Scientist: The target is a DUF4351 domain-containing protein from Gammaproteobacteria.

Target sequence: MSLLVVTADEGVARWAAKPIEFGDGSVFRPLVLRPSGVPLIVDEVEARAYPELAVFSAIAHGRDEDVYRAAQVARAAHSATLVLDAERGRLYFDLVLKSLSDAAQRELRAMDPAKYEYQSDLAKRYIGLGRAEGQAEGRAALLQRLLMQRFGPLPAEAVERLSTATIDELDAIGERLLSAESLEEALGPR

Starting minibinder: SEEEEAKKEREKLKELNAKLAKQAKEDADDDDDDDDRFAIAFARFKGYPSIARIKANGNIEYLR

In silico complex, binder last:
Amino acid sequence: MSLLVVTADEGVARWAAKPIEFGDGSVFRPLVLRPSGVPLIVDEVEARAYPELAVFSAIAHGRDEDVYRAAQVARAAHSATLVLDAERGRLYFDLVLKSLSDAAQRELRAMDPAKYEYQSDLAKRYIGLGRAEGQAEGRAALLQRLLMQRFGPLPAEAVERLSTATIDELDAIGERLLSAESLEEALGPR
Amino acid sequence: SEEEEAKKEREKLKELNAKLAKQAKEDADDDDDDDDRFAIAFARFKGYPSIARIKANGNIEYLR
């Protein structure tokens, strides 16, 4: 059994480092990564060579007082997540975004507005909806609006397909929207 | 069975995260009640991963 804790906060590092006692008398000591113990990885080549470490670096340094430095480490971590499978890459970059200050998030978007603004905006919409129960209808309506903005008016068949889609199907369509060149490519096979 | 073993592994990981959250809550009352403070806990037991955000107020958000 292993436990790794990553934090940008020294007070959090203090309580996370305390030994954990189980009922059978065994004691487990977490490994805690705090800002001083984690390299600042801002080079995209280095980040892609060690993707998990780049993610940890962005979590630990995401609240750096130097907002530009925090945005740089997040940019390198984003590049690193692209070498992972889509599920882990999305999960890990969501963790990075959640670890950034608002100012660092804004700086990250300013570095490459078309790249980060589009992906971040879509990811925030789907992640936010996933935390609320019964939001499939809201996701379908939002996705319909995004598809209409990009590809123009939707056929009735596409609207019906979105209205009856599961959350997993809607999420798959949303992911394909990032790169799709046509409505049919975004919707995918039935 | 493999299904029963996987359930035991998940229960152990949940116990680990719960104990870590208890430590957070005990210490947060002494220092700070800022809800923006948190840790990301990456745990693994016998290959089964757990990823959770543990806030200083003791709340746990499971991400995996």
């Amino acid at each position: 059994m292993s436990l790794l804790v990553v934090t940008a906060d020294e007070g959090v590092a203090r309580w996370a480092a305390k030994p954990i006692e189980f009922g059978d008398g065994s004691v487990f000591r977490p490994l805690v990564l705090r800002p001083s113990g984690v390299p600042l990885i801002v080079d995209e080549v280095e980040a892609r060579a060690y993707p998990e470490l780049a993610v940890f670096s962005a979590i630990a340094h995401g609240r750096d007082e130097d907002v530009y430095r925090a945005a740089q480490v997040a940019r390198a971590a984003h590049s690193a997540t692209l070498v992972l499978d889509a599920e882990r890459g999305r999960l890990y970059f969501d963790l990075v975004l959640k670890s950034l200050s608002d100012a660092a998030q804004r700086e990250l978007r300013a570095m490459d507005p078309a790249k980060y603004e589009y992906q971040s905006d879509l990811a925030k919409r789907y992640i936010g909806l996933g935390r609320a129960e019964g939001q499939a209808e809201g996701r379908a309506a939002l996705l319909q609006r995004l598809l209409m903005q990009r590809f123009g008016p939707l056929p009735a068949e596409a609207v019906e397909r979105l209205s009856t889609a599961t959350i997993d199907e809607l999420d798959a369509i949303g992911e394909r929207l990032l790169s799709a060149e046509s409505l049919e490519e975004a919707l995918g096979p039935r | 069975s493999e299904e029963e073993e996987a359930k035991k592994e998940r229960e152990k990981l949940k116990e680990l995260n719960a104990k870590l959250a208890k430590q957070a809550k005990e210490d947060a009352d002494d220092d700070d009640d800022d809800d923006d403070r948190f840790a990301i806990a990456f745990a693994r037991f016998k290959g089964y991963p757990s990823i959770a955000r543990i806030k200083a107020n003791g709340n746990i958000e499971y991400l995996r």

Colleague: All the structures and binding outcomes here come from computation, and none is a measurement.

Scientist: What does P49L do, in the binder's second strand?

Colleague: The mutant ranks higher and becomes the template. Neither proline nor leucine holds a contact with the target here, though elsewhere the binder's Leu16 now reaches the target's Met1. Leucine restores the backbone NH that proline lacks and may suit the strand better, but the contacts leave the reason open.

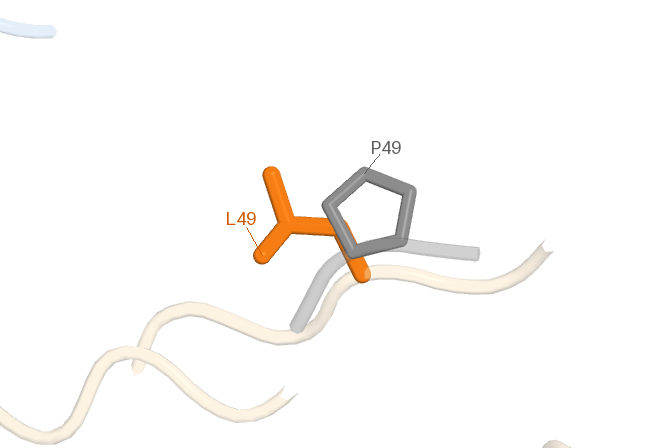
P49L, with no target residue near enough to draw; close-ups show the old side chain in gray, the new in orange and target residues in blue. The close-ups each come from a single predicted structure, whose polar contacts are dashed; the text follows the consensus of the predictions, so the two can differ.

Scientist: And I40F, in the first strand?

Colleague: It ranks about the same, so Ile40 stays. Both residues form a backbone hydrogen bond with the target's Val6 and rest against its Ile59 and Leu95. The ring also reaches target Lys98, but binder Phe38 loses target Ser99, and binder Ile51 and Leu63 lose Leu95. The extra bulk seems to trade one contact for another.

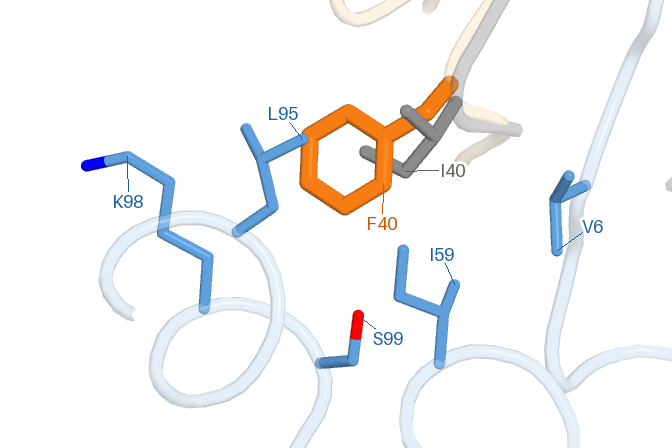
I40F with target Val6, Ile59, Leu95, Lys98 and Ser99.

Scientist: What about R64K, at the binder's C-terminus?

Colleague: Predicted affinity is essentially unchanged, and the template keeps arginine. Either side chain lies against the target's Leu91. Both have a long hydrocarbon stem and a positive tip, which probably makes them interchangeable here.

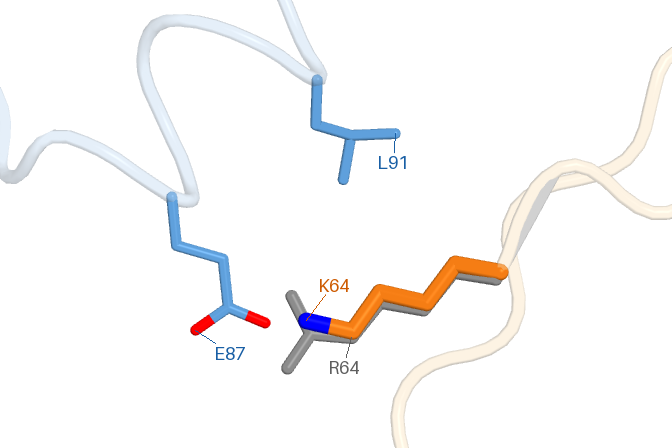
R64K beside target Glu87 and Leu91.

Scientist: How does Q23H fare, in the binder's helix?

Colleague: Predicted affinity increases, and His23 joins Leu49 in the template. Glutamine hydrogen-bonds to the backbone of the target's Trp15. Histidine bonds instead to the backbone of target Pro19 and leans on target Lys18. Its ring offers both a polar nitrogen and a flat face, a combination that may suit this loop of the target.

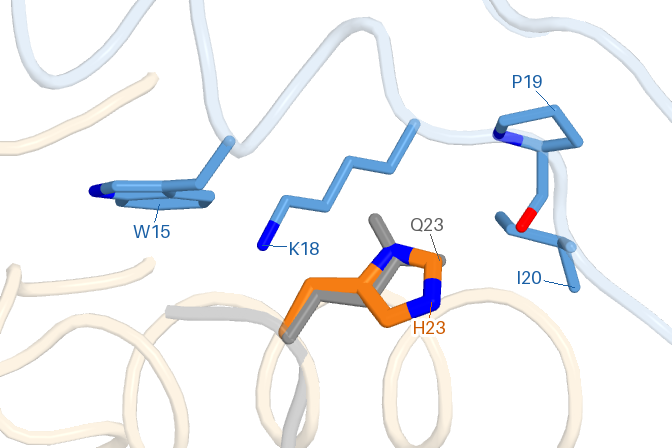
Q23H among target Trp15, Lys18, Pro19 and Ile20.

Scientist: What happens with A41L, in the first strand?

Colleague: This mutant ranks lower and is dropped. Alanine only grazes the target's Leu3, Leu4 and Val5, whereas leucine presses on Val5, and binder Leu20 gains target Ile20. However, binder His23 and Arg53 lose their hydrogen bonds to the backbones of target Pro19 and Lys98. The larger side chain may push the binder slightly out of position.

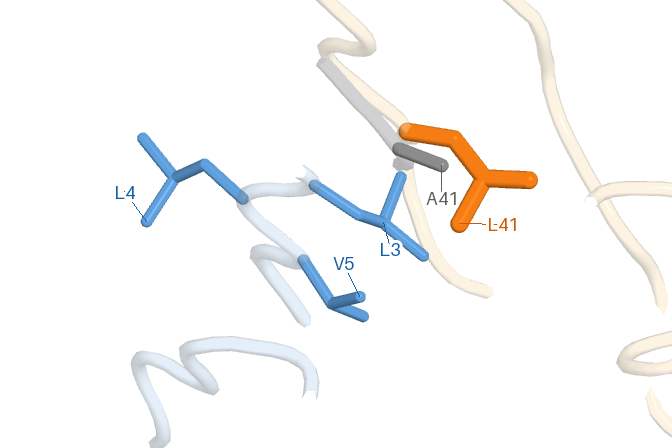
A41L next to target Leu3, Leu4 and Val5.

Scientist: And I40F again, now with His23 present?

Colleague: The ranking hardly moves, and isoleucine remains. Phenylalanine again preserves the contacts with target Val6, Ile59 and Leu95 and adds Lys98. On the binder, His23, Phe38 and Ile51 lose their respective contacts with target Pro19, Ser99 and Leu91. The site appears to accept either hydrophobic residue without rewarding size.

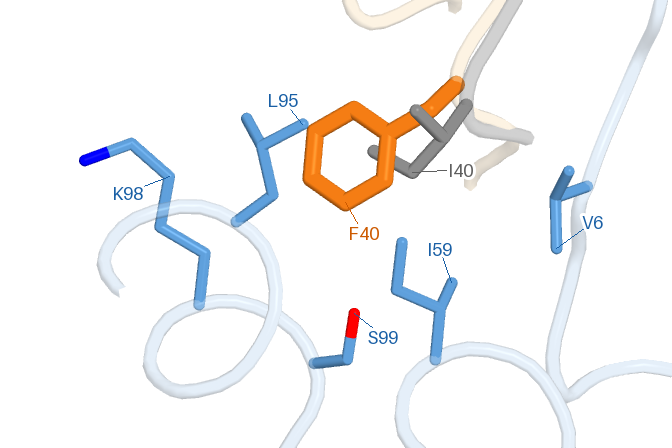
I40F on the His23 template, with target Val6, Ile59, Leu95, Lys98 and Ser99.

Scientist: What does R44I do, farther along that strand?

Colleague: Predicted affinity decreases, so Arg44 is kept. Both residues make the same backbone hydrogen bond with the target's Ser2, and binder Asp27 even gains a salt bridge to target Arg14. The contacts don't account for the decline. Possibly this position prefers a flexible, charged side chain to a branched, oily one.

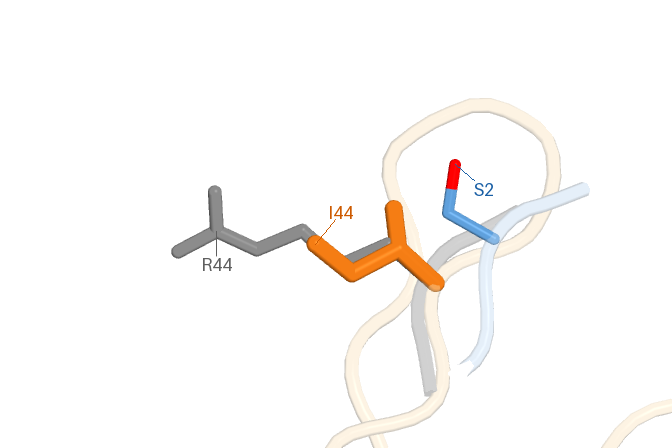
R44I beside target Ser2.

Scientist: How about R53Q, in the second strand?

Colleague: It ranks level with the template, which stays as it is. Arginine hydrogen-bonds to the backbone of the target's Lys98, while the shorter glutamine only brushes that residue. Binder Phe38 picks up Lys98, and binder Asp36 loses its packing and salt bridge with target Arg63. These polar links look dispensable, perhaps because water can replace them.

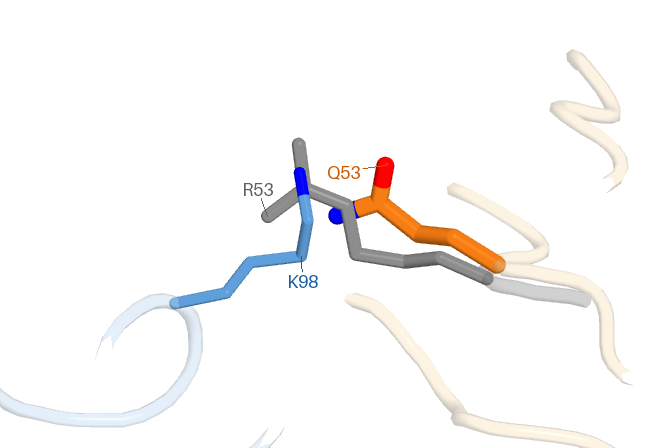
R53Q near target Lys98.

Scientist: And E15D, in the helix?

Colleague: There is no real change in predicted affinity, and Glu15 stays. Glutamate rests on the target's Phe22, which aspartate, a carbon shorter, scarcely reaches. Binder Leu16 also loses Phe22, and binder Lys19 loses its hydrogen bond to the backbone of target Glu21. This edge of the interface seems to tolerate some loosening.

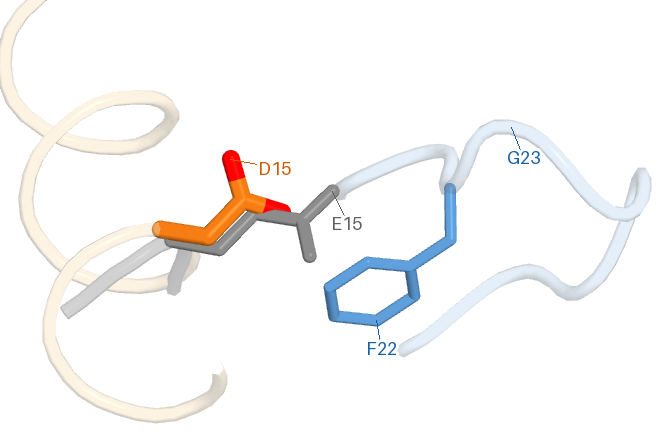
E15D with target Phe22 and Gly23.

Scientist: What comes of D27G, later in the helix?

Colleague: The mutant ranks lower, so it is set aside. Aspartate lies against the target's Trp15, and glycine has no lasting contact with the target. Removing the side chain probably uncovers part of the tryptophan, and glycine's flexibility may also weaken the helix.

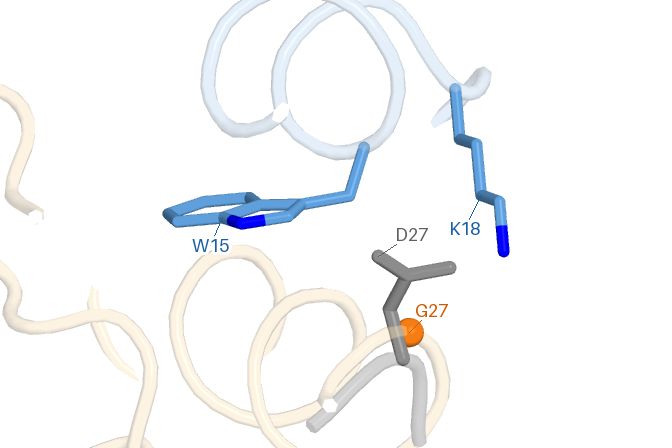
D27G near target Trp15 and Lys18.

Scientist: What about I51S, in the second strand?

Colleague: Predicted affinity decreases sharply, and the template keeps Ile51. Isoleucine sits against Leu91 and Leu95 on a target helix, while serine holds on to neither. Binder Asp36 also stops packing against target Arg63. A small polar residue likely leaves a gap over those leucines, where a hydrophobic one shields them from water.

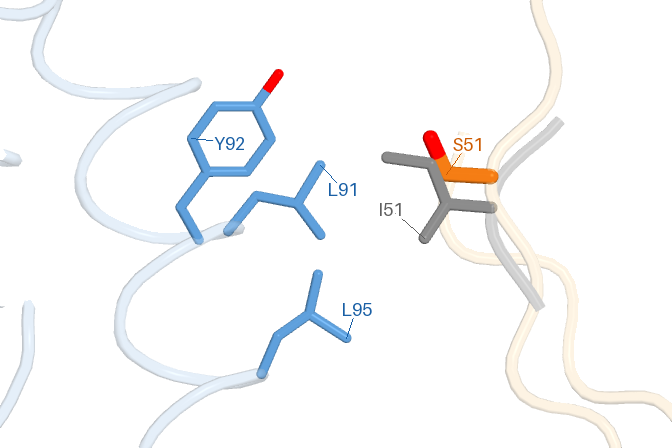
I51S facing target Leu91, Tyr92 and Leu95.

Scientist: And D36S, in the loop before the first strand?

Colleague: It ranks much the same and isn't carried forward. Aspartate meets the target's Arg63 through packing, a salt bridge and a backbone hydrogen bond, whereas serine hardly reaches it. Binder Ile51 also loses target Leu91 and Leu95, and binder Arg53 its bond to target Lys98. The charge pair seems to add little, though the contacts don't show why losing the leucines is tolerated here.

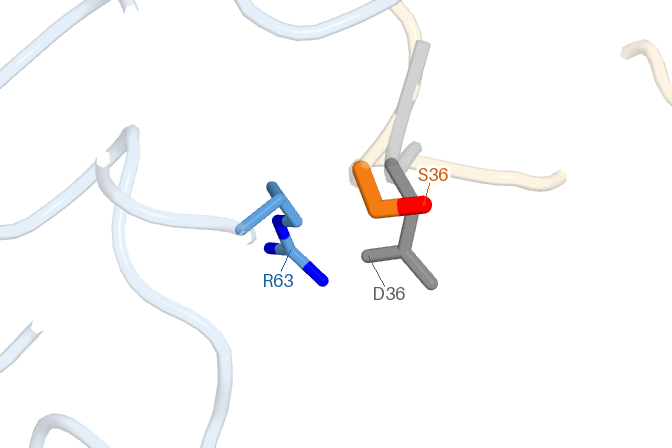
D36S beside target Arg63, with the old binder laid onto the new pose.

Scientist: How does L20S fare, in the helix?

Colleague: This one ranks far lower, so Leu20 stays. Leucine nestles against the target's Trp15 and Ala16, while serine only skims its Trp15 and Ile20. The likely cost is a lost hydrophobic anchor, with a hydroxyl left in largely nonpolar surroundings.

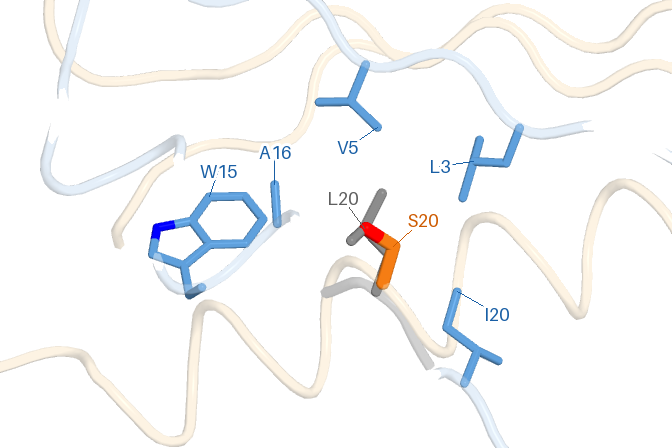
L20S among target Leu3, Val5, Trp15, Ala16 and Ile20.

Scientist: Back at binder position 27, what does D27Q do?

Colleague: Predicted affinity holds steady, and the template retains aspartate. Glutamine lies against the target's Trp15 just as aspartate does. Taken with the glycine mutant, this suggests that having a side chain here matters more than having a negative charge.

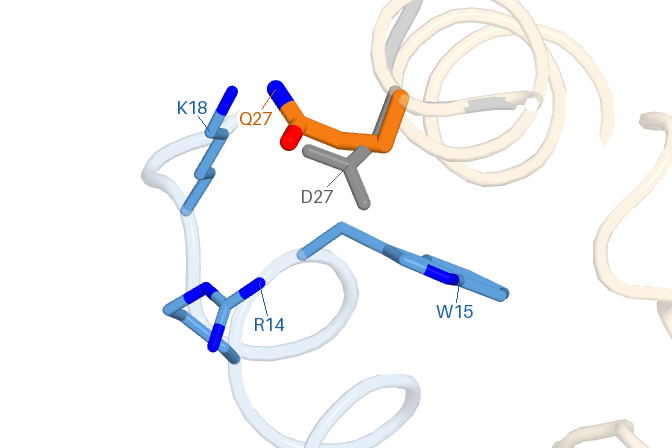
D27Q with target Arg14, Trp15 and Lys18.

Scientist: And R44K, in the first strand?

Colleague: The mutant ranks about even with the template, which keeps Arg44. The backbone hydrogen bond to the target's Ser2 persists, although binder Arg53 and Leu63 lose target Lys98. Since lysine is tolerated and isoleucine ranks lower, a long, positive side chain may be preferred, for reasons the Ser2 contact doesn't reveal.

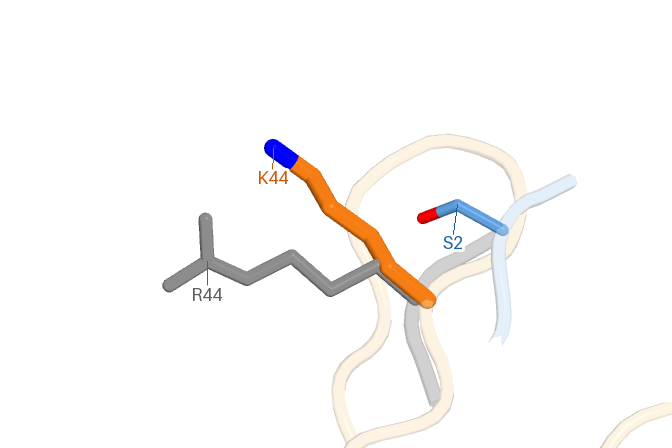
R44K beside target Ser2.

Scientist: What happens with L16Y, in the helix?

Colleague: Predicted affinity decreases, and leucine is retained. It fits among the target's Met1, Leu3, Ile20, Phe22 and Phe28, and tyrosine gives up Met1 and Phe28. Binder Lys12 gains a salt bridge to target Asp24, and binder Glu15 a hydrogen bond to the backbone of target Gly23. But binder Lys19, His23 and Ile51 lose target Phe22, Pro19 and Leu91, respectively. The rigid, polar-tipped ring probably fits this hydrophobic pocket poorly and shifts the helix.

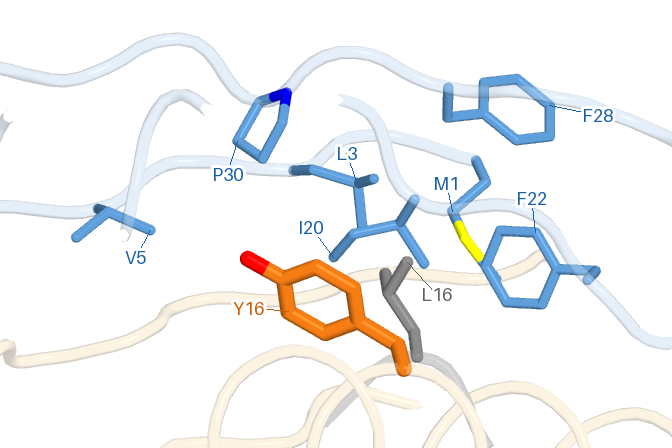
L16Y among target Met1, Leu3, Val5, Ile20, Phe22, Phe28 and Pro30.

Scientist: And F42Y, in the first strand?

Colleague: It ranks much lower, so Phe42 stays. Phenylalanine is tucked against the target's Val6, Phe56, Ile59 and Leu95. Tyrosine keeps Phe56 and the backbone hydrogen bond to target Leu4, but exchanges the rest for target Tyr92. Binder Leu20 also moves from target Trp15 and Ala16 to Ile20, and binder His23 loses its bond to target Pro19. Burying a hydroxyl without a partner is costly, which may force the ring aside and disturb the wider fit.

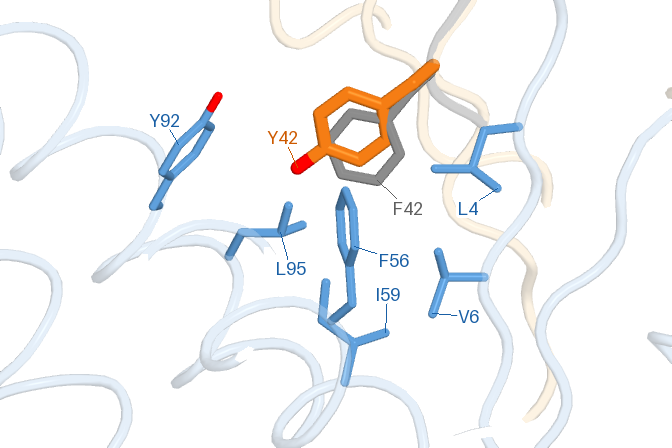
F42Y with target Leu4, Val6, Phe56, Ile59, Tyr92 and Leu95.

Scientist: Which design is best overall?

Colleague: The template carrying P49L and Q23H. It ranks far higher than the starting design, and its interface is predicted with confidence.

Final sequence: SEEEEAKKEREKLKELNAKLAKHAKEDADDDDDDDDRFAIAFARFKGYLSIARIKANGNIEYLR

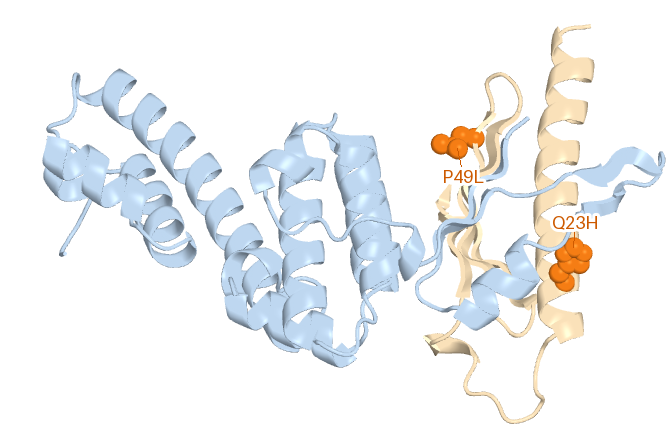
The final complex, with the target pale blue, the binder pale orange and side chains that differ from the start as orange spheres.

Scientist: So what does this target want from a binder?

Colleague: The predictions favor a binder strand that pairs with the target's N-terminal strand, through backbone hydrogen bonds from Phe38, Ile40, Phe42 and Arg44, with hydrophobic packing on either side. On one side, binder Phe42 fills the pocket by target Phe56 and Ile59, helped by Ile40, and binder Ile51 covers target Leu91 and Leu95. On the other, the binder's helix sets Leu20 against target Trp15 and Ala16, and Leu16 among target Leu3, Ile20 and Phe28.

Around that core, the binder is predicted to do best with histidine at 23, leucine rather than proline at 49, a small residue at 41, arginine or lysine at 44, and a side chain at 27 to meet target Trp15. Its positions 15, 36, 53 and 64 tolerate the polar swaps tried. The predictions argue against serine at 20 or 51, tyrosine at 16 or 42, leucine at 41, isoleucine at 44 and glycine at 27.